# A minibinder against a bacterial iron-sulfur cluster assembly accessory protein

Target: MNITLTDDAATRLRTLLENEGEDACIRIRETKIGAACKARIVLVLSIDEREDEDVEEEAGALPFVINSDLVDQYGEAFSVSLDGMKVPVVVAEG

Starting binder, 91 residues: LKLYMNMQIGPVALVLDPEKGKPYRSWVPSEYSEPVNISDEDLSRIESIFERAAKMVRNGEPDEKKFRELISEARSIAKKYPGIIFDAHIQ

The predicted pose of the binder on its target:
Amino acid sequence: MNITLTDDAATRLRTLLENEGEDACIRIRETKIGAACKARIVLVLSIDEREDEDVEEEAGALPFVINSDLVDQYGEAFSVSLDGMKVPVVVAEG
Amino acid sequence: LKLYMNMQIGPVALVLDPEKGKPYRSWVPSEYSEPVNISDEDLSRIESIFERAAKMVRNGEPDEKKFRELISEARSIAKKYPGIIFDAHIQ
């Protein structure tokens, strides 16, 4: 897995993890956004703990995890940055 | 009996997925959200609702009436904030 992480995203995520437990990681996952017929599946970031089937990579001194099934689906390359409202976001590059 | 709840509160989504039994939070990209100025108290109340629902599922004692009460409680809070998107159903 290859994480491209911008400096501002690294700083923001590090701050957000500061008060979490030592086992906390940044997880790349799919989640449903919106409701009913307008809902869509989006790759997002969350805080989570490691799971047995995770692929793990450290970027910017941050632990990133993703379920191996998602690597099969999206590839191994991901870009992590902040959007225009400074929200951490992820895009698959594969 | 399973309960799905997904509440999008500005840049954060709180999710209870029947496949996991543990609620999780995700950041919502800003192109899919609008700001919500929710109070800490109401956010705490919503988080408590999600955790209580998850415990009922994990303990193997799901109760449709109690699930509907939790959904109603969550929806009454969500109605105070026009930007919140709340999707829930019992299956």

The site centered on the target's strands around R29–I33 and V42–D48, with hydrophobic surface extending to L13, L16 and V87–V89. The binder's third strand paired with target L45, and the following loop lay against target I33, V42 and D83. All structures here were computed rather than measured, and each change in binding reflects a model's rating of the predicted interface.

Design 1. S26A was computed to be favorable and became the incumbent. Serine and alanine both packed against target V44 from the binder's third strand. The contact was unchanged, but shedding a hydroxyl plausibly suited this nonpolar neighbor.

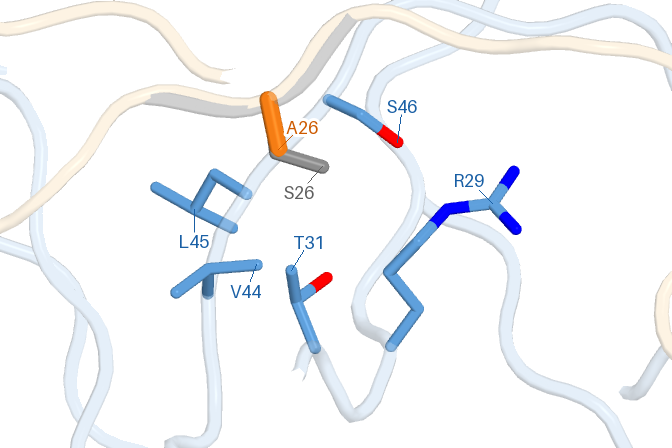
S26A near target T31 and V44, with the old side chain gray, the new one orange and target residues blue. Dashes in these pictures mark polar contacts in a single prediction; only those that persist from model to model count as bonds in the text.

Design 2. Q8M/Y24N/D87Q brought a large predicted loss and was discarded. In the incumbent, Q8 on the first strand hydrogen-bonded to the target's G34 backbone, Y24 on the third lay against target R29 and hydrogen-bonded to T31, and D87 on the fourth only grazed target K32. The variant had no reliable pose, so the cause could not be localized.

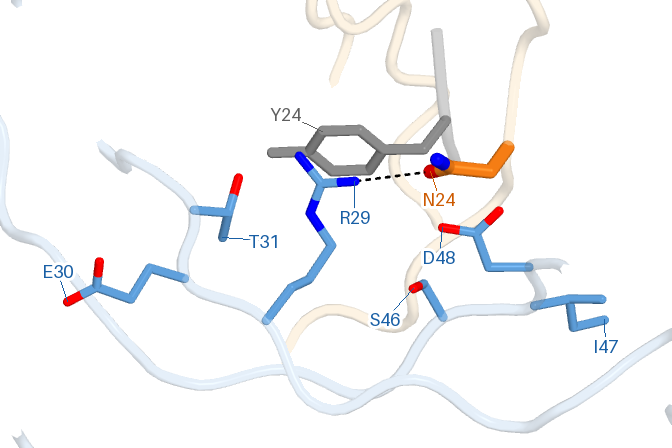
Y24N with target R29, T31 and S46.

Design 3. W27L left predicted affinity about level and was not kept. The tryptophan had spread across target L13, L16, L45, S46, I47, V87 and P88. Leucine reached only L16, L45 and P88, but preserved the backbone hydrogen bond to L45. Binder R25 gained a backbone bond to target I47, while A26 left target V44. Better strand pairing may have offset the reduced packing.

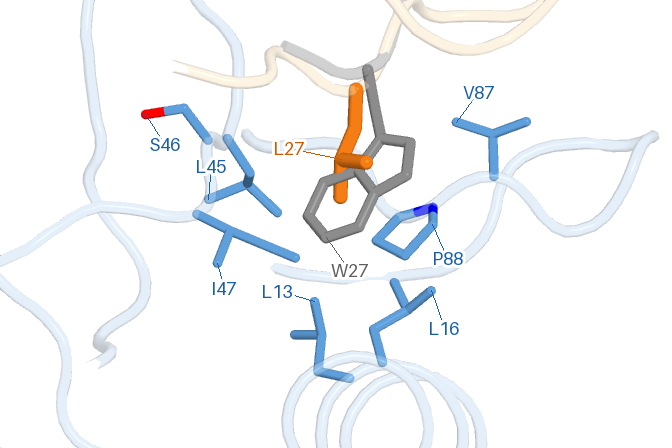
W27L among target L13, L16, L45 and P88.

Design 4. P23W/W27L/S76A was predicted to bind more tightly and became the incumbent. Leucine again made the smaller contact, and A26 again left target V44. Neither position 23, in the third strand, nor 76, in the second helix, touched the target steadily before or after. However, binder K20 formed a salt bridge with target E51, and K22 with D48 and E51. Since W27L alone had been neutral, the other edits probably contributed, perhaps by repositioning these lysines.

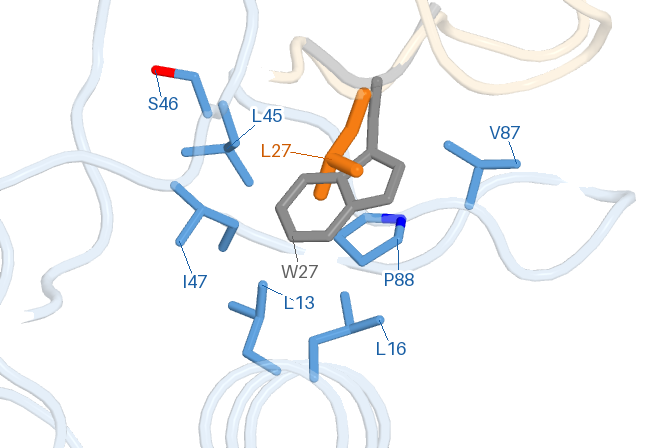
W27L beside target L16, L45, I47 and P88.

Design 5. With P11N/P62D, predicted affinity rose, and both loop edits were carried forward. P11 had merely brushed target V87, whereas asparagine packed against it. Position 62 had no steady target contact in either form. The closer fit may have helped, although neither edit was tested alone.

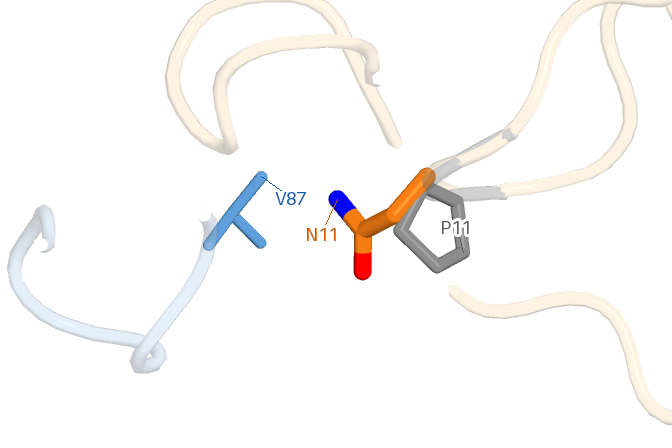
P11N next to target V87.

Design 6. K20A/Y32K was inferior by the score and was dropped. Alanine gave up the loop lysine's packing and salt bridge with target E51. At binder position 32, also in a loop, lysine kept the tyrosine's contacts with target I33 and V42 but lost R40. Either the missing charge pair or the altered packing could have been responsible.

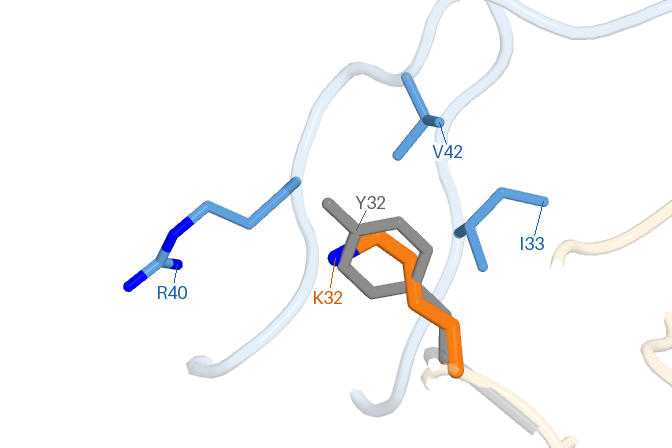
Y32K with target I33, R40 and V42.

Design 7. Y24H/P29V/I85A was computed to be strongly unfavorable and was rejected. The edits replaced the tyrosine at target R29 and T31, the loop proline on target V89, and the fourth-strand isoleucine on target G34 and A35. No dependable pose emerged to show which mattered.

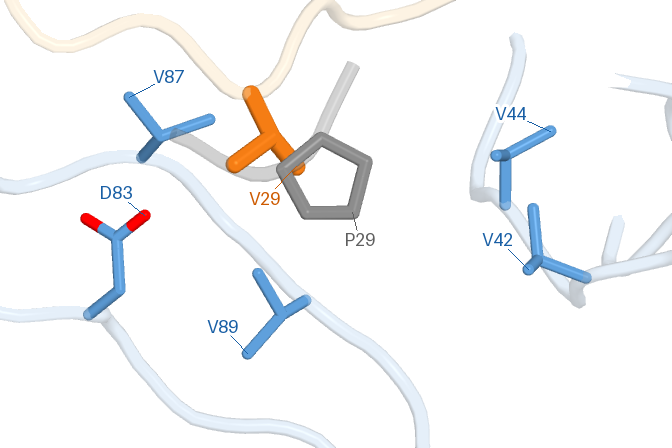
P29V near target V44, V87 and V89.

Design 8. Predicted affinity fell sharply with Q8H/Y24D/P29K, and the incumbent stood. The residues that had engaged target G34, R29, T31 and V89 were replaced, and the binder could not be placed with confidence. Aspartate might seem a natural partner for target R29, but it lacks tyrosine's reach and broad packing face.

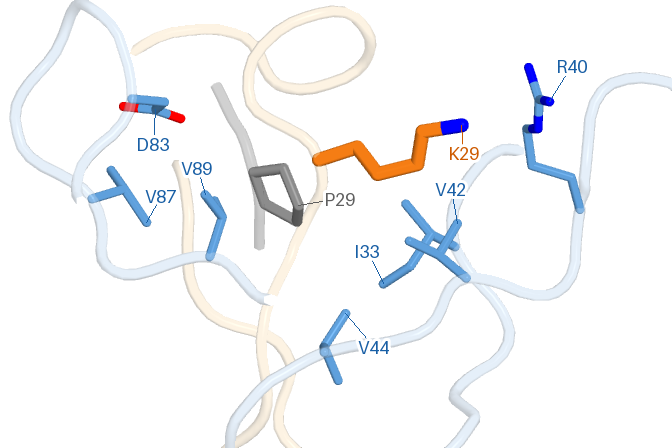
P29K near target D83, V87 and V89, with the variant laid onto the earlier design's pose.

Design 9. Q8L/P29N was predicted to bind far more weakly and was set aside. Leucine, unable to hydrogen-bond through its side chain, lost target G34 and only skimmed I33. Asparagine still packed on target V89. Binder A26 shifted from target T31 to V44, D87 replaced I85 against target A35, and the incumbent's backbone bond from R25 to target I47 disappeared. The interface appeared to have slipped, possibly through losing both a polar anchor and proline's rigidity.

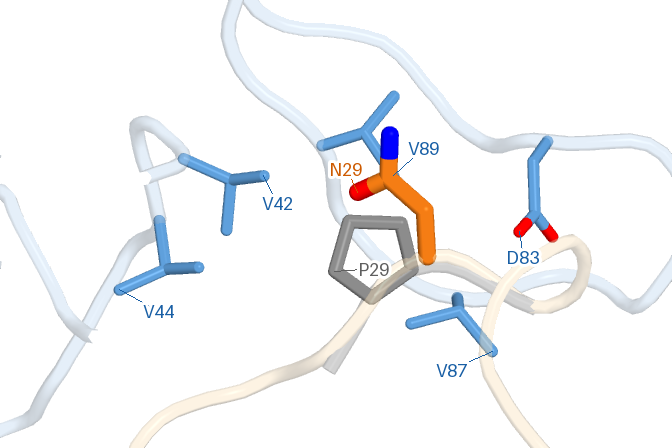
P29N with target V44, V87 and V89.

Design 10. Q8K/A26L/Y32R gave a large predicted loss and was not retained. The original residues had bonded to target G34, packed on T31, and covered I33, R40 and V42, respectively. Leucine may have crowded the paired strands, but without a credible pose this remained conjecture.

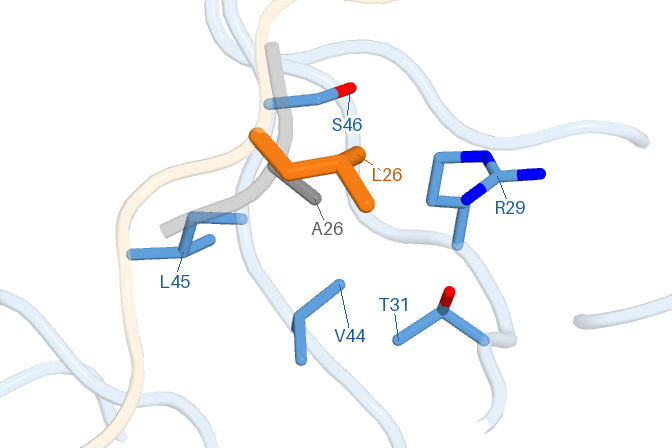
A26L beside target T31 and V44.

Design 11. L27V was essentially equivalent by the score, so leucine stayed. Valine kept both the backbone bond to target L45 and the packing on L45 and P88. With tryptophan, leucine and valine all tolerated, strand pairing seemed to matter more here than hydrophobic bulk.

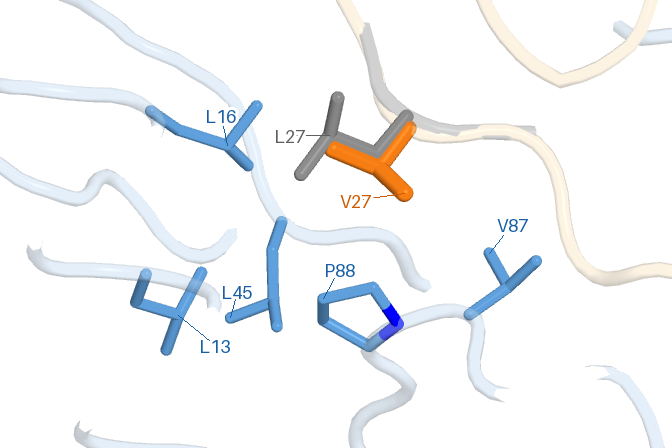
L27V against target L45 and P88.

Design 12. Q8L/K22E lowered predicted affinity and was discarded. Leucine again traded the bond to target G34 for a glancing contact with I33. Glutamate in the third strand lost the lysine's salt bridges to target D48 and E51, as expected for an acid facing acids. As in design 9, binder R25 lost target I47 and I85 lost target A35, suggesting that the shared Q8L disturbed the wider interface.

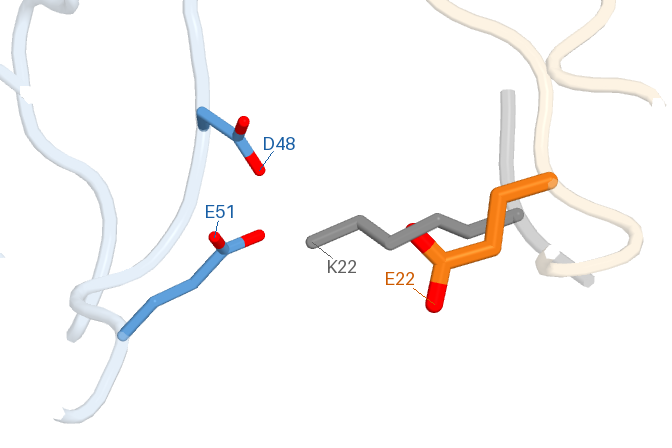
K22E with target D48 and E51.

Design 13. D87S made no appreciable difference to predicted binding and was not adopted. The aspartate formed a salt bridge with target K32 in this incumbent, whereas serine only just reached G34. That charge pair appeared dispensable.

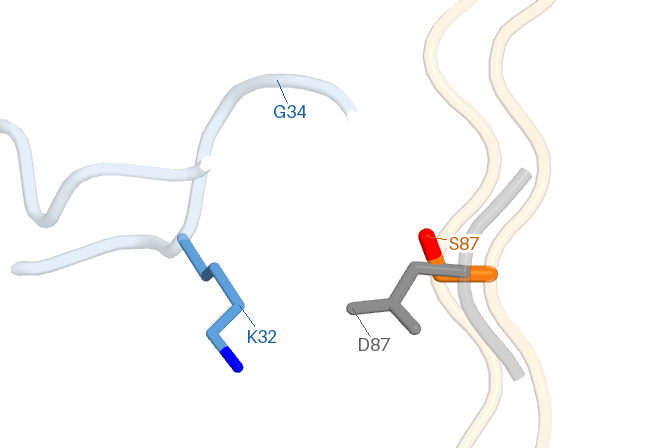
D87S near target K32 and G34.

Design 14. P29R/Y32N was far inferior by the score, leaving the incumbent in place. Both edits put more polar side chains in the loop that had covered target V89, I33, R40 and V42. Poorer hydrophobic packing was a plausible cause, but the pose was too uncertain to confirm it.

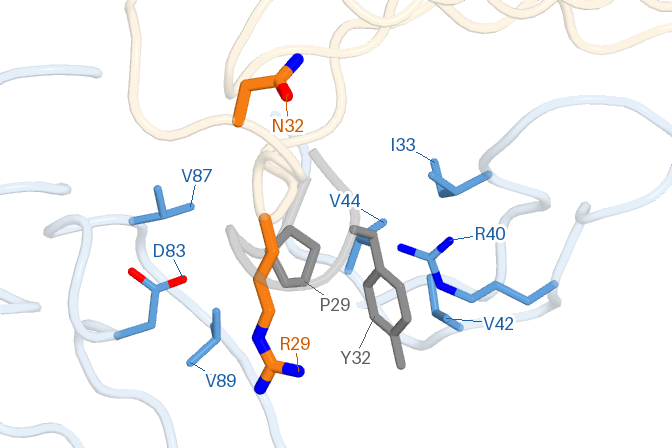
P29R/Y32N with target I33, R40, V42 and V89.

Design 15. For A13P/Y24A/Y32R, predicted affinity dropped steeply, and the edits were rejected. Binder A13 had scarcely touched target I33, but proline could have distorted its strand, the second. Y24A removed the ring and hydroxyl that met target R29 and T31, while Y32R put a cation where tyrosine had met target R40. No reliable pose distinguished these possibilities.

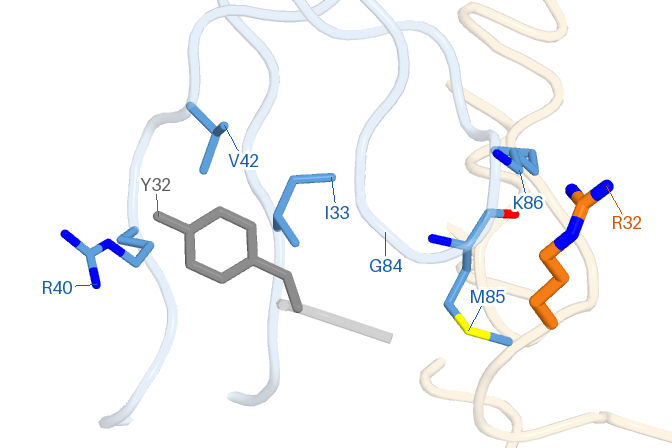
Y32R near target I33, R40 and V42, with the variant laid onto the earlier design's pose.

Design 16. S30R was computed to be unfavorable, and the loop serine was retained. Serine had hydrogen-bonded to target D83 through both backbone and side chain, and packed on M85. Arginine kept the backbone bond and lay against D83, G84 and M85, but formed no salt bridge. A short, well-placed hydroxyl apparently served better than a long, oppositely charged side chain.

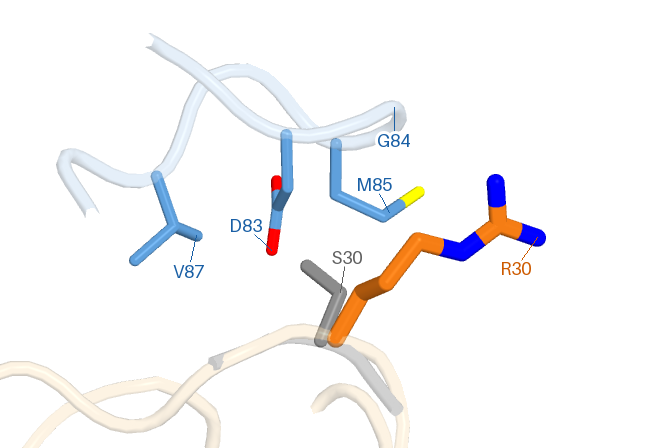
S30R with target D83, G84 and M85.

Design 17. Y32R alone left predicted binding about unchanged and was not carried forward. Arginine preserved the packing on target I33 and V42, presumably through its aliphatic stem, although it exchanged contact with R40 for a nearby like charge. This edit by itself was therefore unlikely to explain designs 10 and 15.

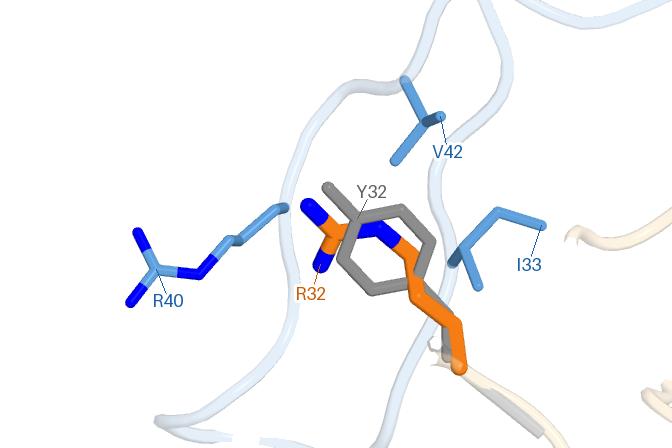
Y32R beside target I33, R40 and V42.

The best overall was design 5, which carried P11N/P23W/S26A/W27L/P62D/S76A. It had a confidently modelled interface and a large predicted gain over the start.

Final binder: LKLYMNMQIGNVALVLDPEKGKWYRALVPSEYSEPVNISDEDLSRIESIFERAAKMVRNGEDDEKKFRELISEARAIAKKYPGIIFDAHIQ

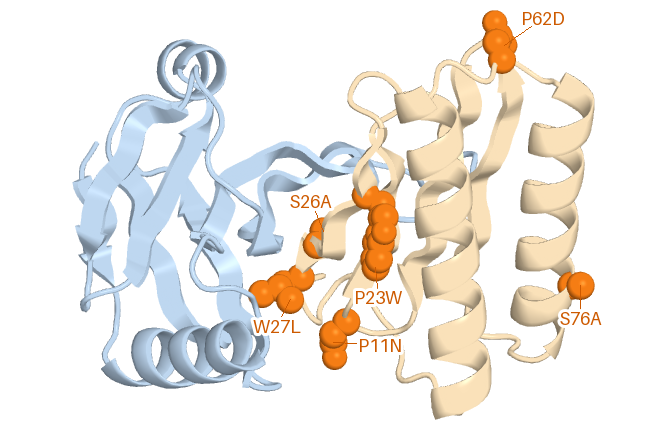
The final complex, with the target pale blue, the binder pale orange and side chains that differ from the start as orange spheres.

Against this target, the predictions favored a binder strand paired through positions 25 and 27 with the target's I47 and L45 backbone. Alanine was preferred to serine at binder position 26, and a modest hydrophobic side chain sufficed at 27. Lysines at 20 and 22 complemented target D48 and E51, serine at 30 suited target D83, and asparagine at 11 fitted against target V87. Position 32 accepted tyrosine or arginine over target I33 and V42, while the salt bridge from 87 was optional.

The predictions also favored keeping the binder's Q8 for its bond to target G34, Y24 for its ring and hydroxyl at target R29 and T31, and P29 over target V89. Every design that replaced one of these fared worse, although always with accompanying edits. The other changes to avoid, by the same computed evidence, were arginine at 30 and, less certainly, removal of the positive charges facing the target's acidic patch.